Substitutions in a nanobody designed against a BrnT family toxin

The target was a bacterial toxin of the BrnT family, or possibly one domain of it. Its site combined an N-terminal strand with neighboring helices, placing hydrophobic side chains among acidic ones.

Target sequence: MEFEWDETKRLANLRKHGIDFIDIPVVFEGDIVTVEDDRFNYGEQRFVTFGLLQGRVVAIVHTERGESTRIISARKATKYEQRIYFEQISD

Starting nanobody sequence: EVQLVESGGGLVQPGRSLTLSCAASGSFFDISNMGWYRQAPGKQRELVAAILGSFKMYADSVKGRFTISRDNAKNSIYLQMNSLRPEDTALYYCARLRGYRGGPDYWGQGTQVTVSS

The two are predicted to dock like this:
């Protein structure tokens, strides 16, 4: 599995959210919940994946390009999103 | 003491290829999580590619042109750089990655790549 990113966005995401994209692949190894982001956009399907990063639920916005996942942003999940995540993986 | 030694840099014309090597010289140095960084004059050091266990990651500026690999038997990682562009001109460093606790904990001294007509 391969990942890609925009380096300017990686540095900005690290500054803004304290999450480095280099840590994101490990999230995909665990229990994840992925939803399609169907807001109008620019020709590629966007997804939001929820998973665990060192015990915290994070939200990862990404697109898929062939065999590669493009990381767009990553942030801490809201309390609502965290509750939904745990409900989804417990079923 | 562990040392990371980069090699394979040089002066090449646009469109050509280079392979960078990074050898870890020390007993039992774990190379499971390694990265290649580069720094052009006057610019911030940027992450170019990383190999994290079985995962590979690439900056979009090099995706499709560069390939990172690891050879555990030689205790080395490599960066195959194809279709080189003048914008790839930089000092290239390998680094060991600690996971997300602030990134690199060991750095090589760097190898220069210059892409020019």
């Amino acid at each position: 599995m391969e990942f890609e990113w925009d380096e300017t966005k990686r540095l900005a995401n690290l500054r803004k959210h304290g999450i480095d994209f280099i840590d994101i692949p490990v999230v995909f190894e665990g229990d994840i919940v992925t939803v399609e982001d169907d807001r109008f956009n620019y020709g590629e399907q966007r997804f939001v994946t929820f998973g665990l990063l060192q015990g915290r639920v994070v939200a990862i916005v990404h697109t898929e390009r062939g065999e590669s996942t493009r990381i767009i942003s990553a942030r801490k999940a809201t309390k609502y999103e965290q509750r939904i995540y745990f409900e989804q993986i417990s079923d | 003491e562990v040392q990371l030694v980069e090699s394979g840099g040089g002066l090449v014309q646009p469109g050509r290829s280079l392979t960078l090597s990074c050898a870890a010289s020390g007993s039992f140095f774990d190379i499971s999580n390694m990265g290649w960084y580069r720094q052009a004059p006057g610019k911030q050091r940027e992450l170019v590619a990383a190999i994290l266990g079985s995962f590979k990651m690439y900056a979009d500026s090099v995706k499709g042109r560069f390939t990172i690999s690891r050879d555990n038997a030689k205790n080395s990682i490599y960066l195959q750089m194809n279709s080189l562009r003048p914008e790839d001109t930089a000092l290239y460093y390998c680094a060991r990655l600690r996971g997300y606790r602030g990134g690199p904990d060991y750095w090589g001294q760097g190898t220069q790549v210059t892409v020019s007509s």

Every structure and binding effect described here was predicted by computation rather than measured. Numbering is sequential along each chain and follows no antibody scheme.

Initially, the nanobody's K56, Y58 and D60 paired their backbones with target F3 and W5. Its CDR2 side chains lay against target M1, F3, W5, I22, P25 and E29, while CDR3 reached target I22, D23, L53 and Q54. Each substitution was made in the running best nanobody, at first the starting design, and compared with it.

1. Y58→W in CDR2 was predicted to diminish binding and was dropped. Tryptophan kept the backbone hydrogen bonds to target F3 and W5 and added contact with target E2, but binder Y100 lost contact with target Q54. A local gain can come with a loss elsewhere.

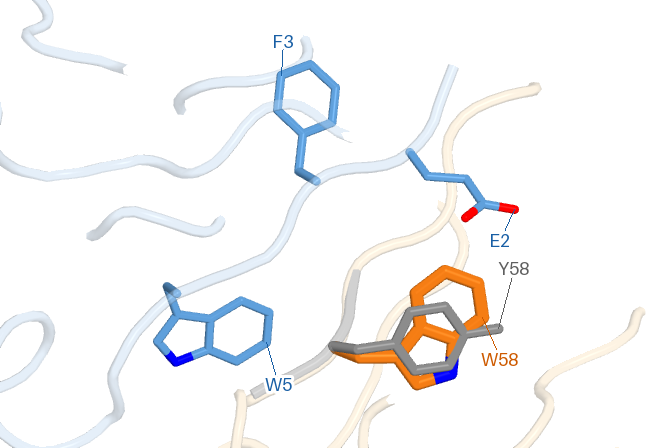
Y58→W near target E2, F3 and W5, with the old side chain gray, the new one orange and target residues blue. Each close-up shows one of several predicted models, with close polar atoms joined by dashes; only those that persist from model to model count as bonds in the text.

2. L52→Y in CDR2 was predicted to be severely damaging, so leucine stayed. It had rested against target I22, whereas the tyrosine design could not be placed reliably on the target. The large, rigid ring probably needed more room than was available.

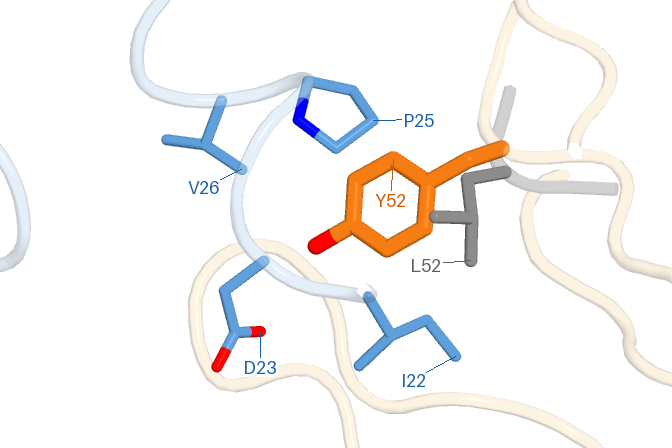
L52→Y beside target I22, D23, P25 and V26.

3. G99→I in CDR3 was favored by the calculation, and this design became the running best. Like glycine, isoleucine only grazed target D23, and binder A50 lost contact with target I22, so the contacts did not explain the gain. Replacing flexible glycine with a branched residue may have steadied the loop.

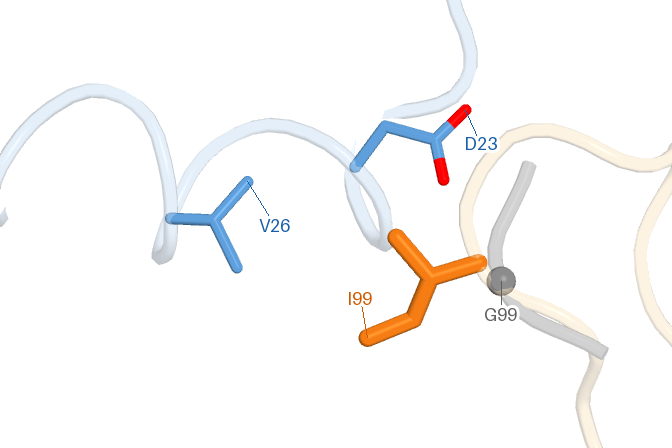
G99→I with target D23 and V26.

4. I99→Y was disfavored by the calculation, leaving isoleucine in place. Tyrosine reached target V26, but neighboring binder Y100 lost its packing against target V26 and D23 and its backbone hydrogen bond to D23. The adjacent rings may have competed for one surface.

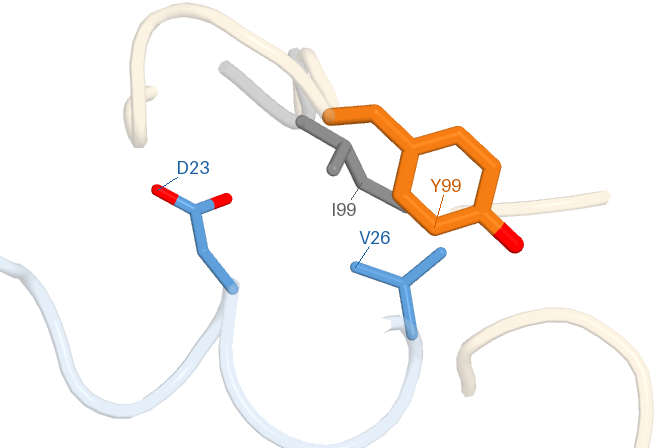
I99→Y with target D23 and V26.

5. F55→W in CDR2 was predicted to be tolerated, with no clear gain, and was not kept. Both rings covered target M1, F3, P25 and E29. Tryptophan added a hydrogen bond to that glutamate, and binder Y58 met target E2. The new bond may simply have replaced bonds to water.

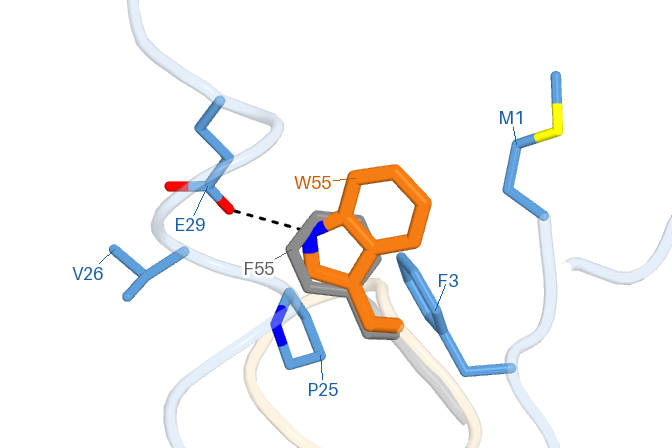
F55→W among target M1, F3, P25, V26 and E29.

6. F55→Y was predicted to be damaging, and phenylalanine remained. Tyrosine touched the same target residues, so the contacts offered no explanation. Its hydroxyl may have been partly buried without a partner, unlike the ring NH of tryptophan.

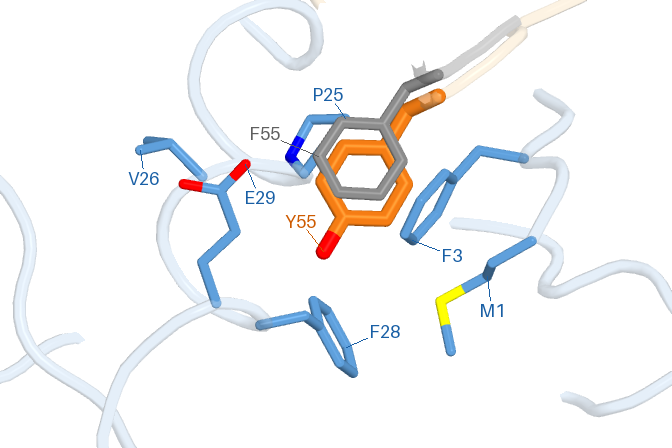
F55→Y among target M1, F3, P25, V26, F28 and E29.

7. The calculation strongly disfavored M57→D in CDR2, which was discarded. Methionine had nestled among target F3, W5, F21, I22 and P25, spanning strand and helix. Aspartate yielded no dependable model of the complex, plausibly because a short, charged side chain filled this hydrophobic space poorly and was costly to strip of water.

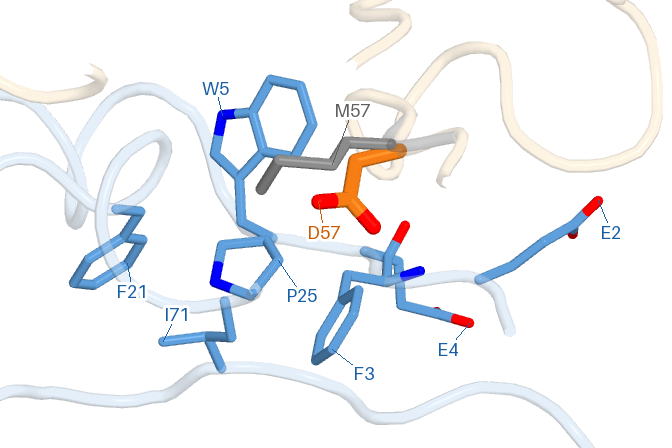
M57→D, overlaid on the earlier design's pose, near target F3, W5, F21, P25 and I71.

8. Y100→N in CDR3 left predicted binding about the same, and tyrosine was retained. Asparagine gave up packing against target D23, V26 and L53, but kept the backbone hydrogen bond to D23 and contact with target Q54, gaining a backbone hydrogen bond there too. Polar bonding may have offset the missing ring.

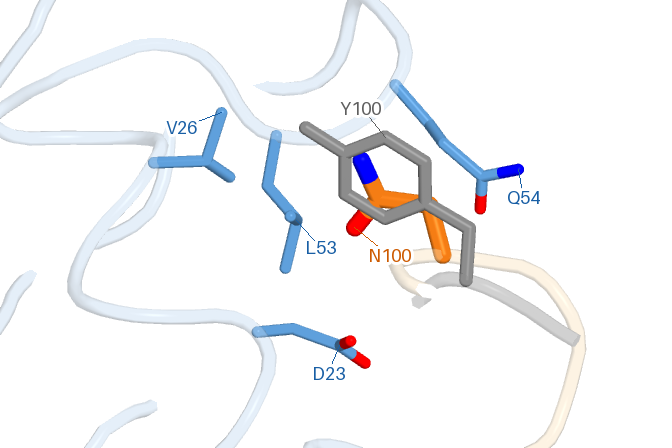
Y100→N beside target D23, V26, L53 and Q54.

9. S54→K in CDR2 was predicted to boost binding and joined I99 in the running best. Serine had made no consistent contact, whereas the long, positive lysine formed a salt bridge with target E29. Complementing this acidic part of the helix was a plausible source of the gain.

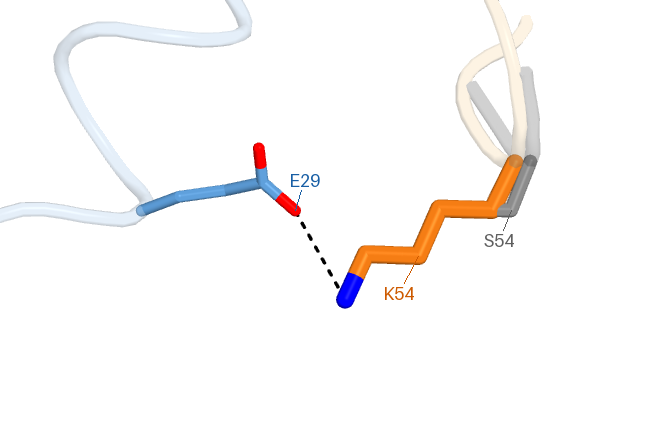
S54→K with target E29.

10. I99→K was predicted to diminish binding sharply and was set aside. Isoleucine had only brushed target I22 and D23, yet with lysine the binder's placement became uncertain. A nearby acid was not enough to make a positive charge useful, perhaps because the loop needed a compact hydrophobic residue here.

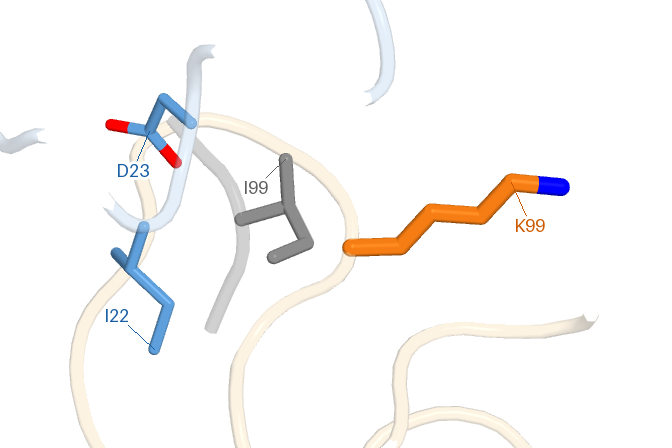
I99→K near target I22 and D23.

11. F55→W, now in the design carrying K54, was again predicted to be neutral and was not adopted. Tryptophan preserved the ring's packing and hydrogen-bonded to target E29, and binder Y58 gained contact with target E2. However, binder K54 lost its salt bridge to target E29, suggesting that positions 54 and 55 competed for that partner.

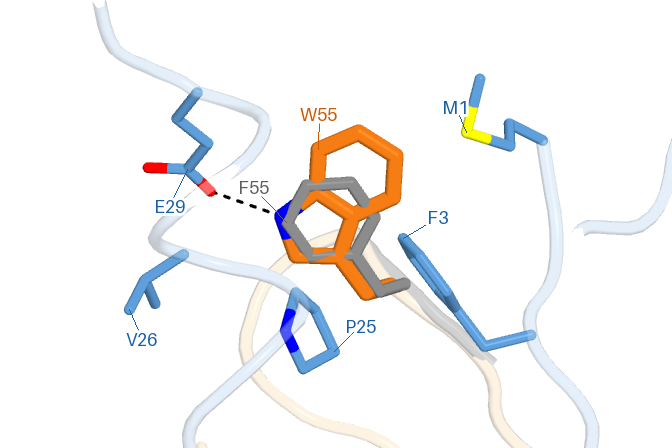
F55→W against target M1, F3, P25, V26 and E29.

12. The calculation disfavored Y58→N, so tyrosine stayed. The backbone bonds to target F3 and W5 survived, while binder K63 switched its salt bridge from target E2 to E4. Since both larger and smaller replacements fared worse, tyrosine may have helped align the paired strands.

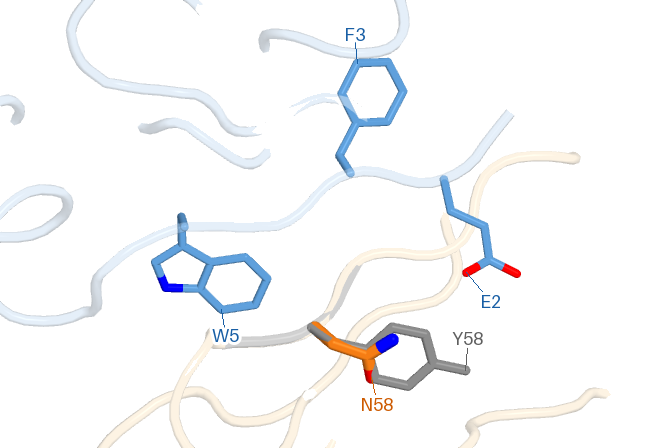
Y58→N alongside target E2, F3 and W5.

13. L52→V was predicted to be advantageous and entered the running best alongside K54 and I99. Where leucine had packed against target I22, valine only skimmed target I22 and V26. Binder I99 now settled onto I22, although binder M57 lost contact with target F21. Together with the tyrosine result, this suggested a crowded spot where a smaller residue let CDR3 approach.

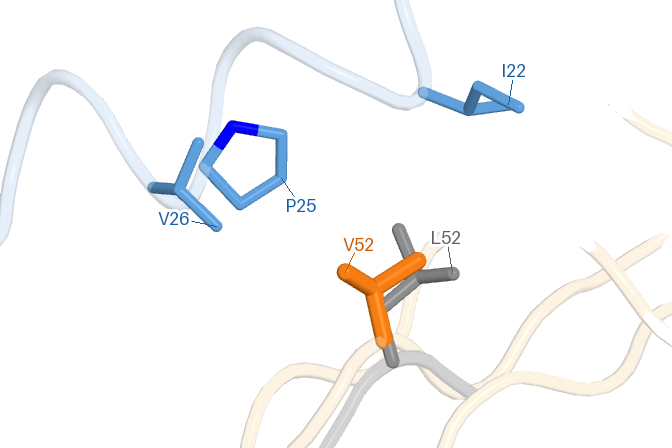
L52→V near target I22, P25 and V26.

14. F55→R was heavily disfavored by the calculation and went no further. Phenylalanine had covered target M1, F3, P25 and E29, but arginine gave no trustworthy bound arrangement. Any attraction to the glutamate apparently could not replace an aromatic ring on this largely nonpolar patch.

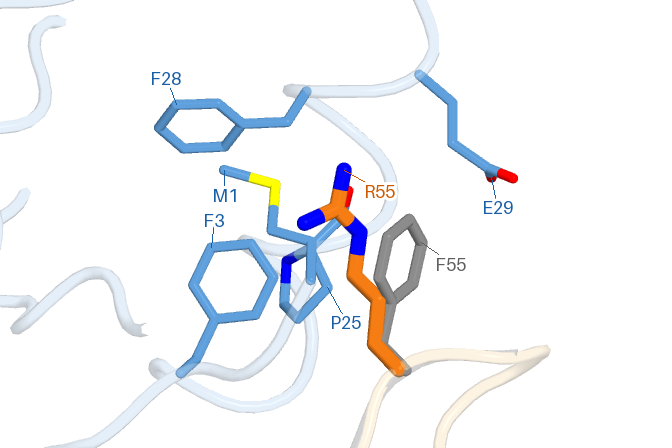
F55→R, overlaid on the earlier design's pose, with target M1, F3, P25, F28 and E29.

15. A59→I in CDR2 was predicted to be damaging, and alanine was kept. Isoleucine still touched target W5 and also reached target E7, while binder K54 gained packing against target E29. Binder D60, however, lost its packing against W5, so the extra bulk may have disturbed the fit along the strand.

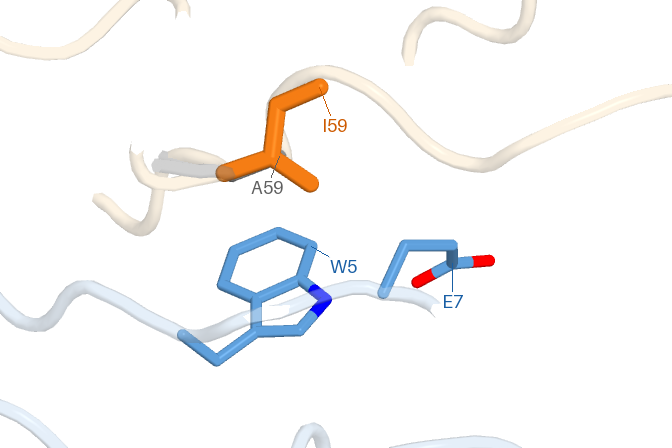
A59→I beside target W5 and E7.

16. K54→H was predicted to be tolerated, making little difference, and the running best stood. In this comparison, both lysine and histidine made only glancing contact with target E29. The earlier salt bridge therefore seemed unsteady and may not have been the whole reason for lysine's advantage over serine.

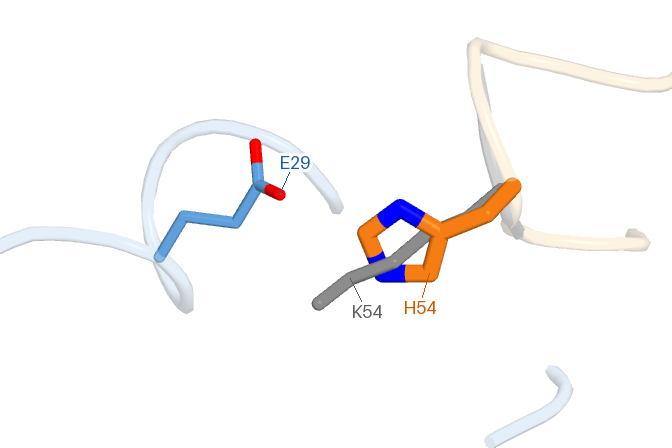
K54→H with target E29.

The best design overall was design 13, carrying L52→V, S54→K and G99→I. The calculation favored it over the start by a wide margin, with moderate confidence in its modelled interface.

Final nanobody sequence: EVQLVESGGGLVQPGRSLTLSCAASGSFFDISNMGWYRQAPGKQRELVAAIVGKFKMYADSVKGRFTISRDNAKNSIYLQMNSLRPEDTALYYCARLRIYRGGPDYWGQGTQVTVSS

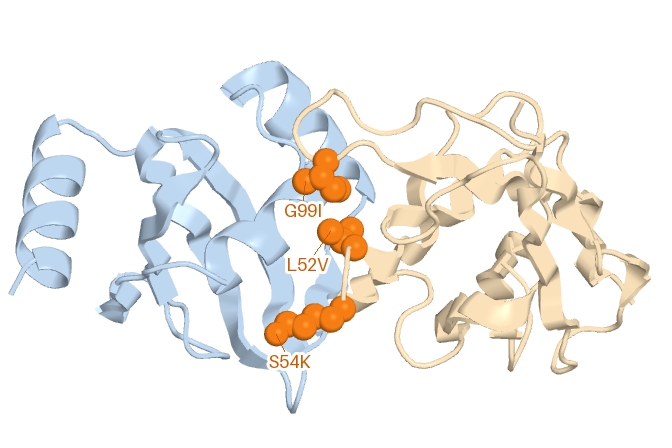
The final complex, with the target pale blue, the binder pale orange and the side chains of V52, K54 and I99 as orange spheres.

For this target, the predictions favored a binder that paired the backbones of K56, Y58 and D60 with the N-terminal strand and covered the adjoining hydrophobic surface with M57 and either phenylalanine or tryptophan at 55. Framework salt bridges, from D60 to target R70 and from K63 to target E2, flanked this core, though neither binder residue was varied. Around it, the predictions preferred tyrosine at binder position 58, small alanine at 59, and branched hydrophobic residues near target I22, namely valine at 52 and isoleucine at 99. Lysine or histidine suited 54, and tyrosine or asparagine suited 100.

The predictions argued against charged residues at 55, 57 and 99, added bulk at 52, 58 and 59, and tyrosine at 55 or 99. Extra contacts alone were a poor guide to predicted binding, especially when a neighboring residue lost its own.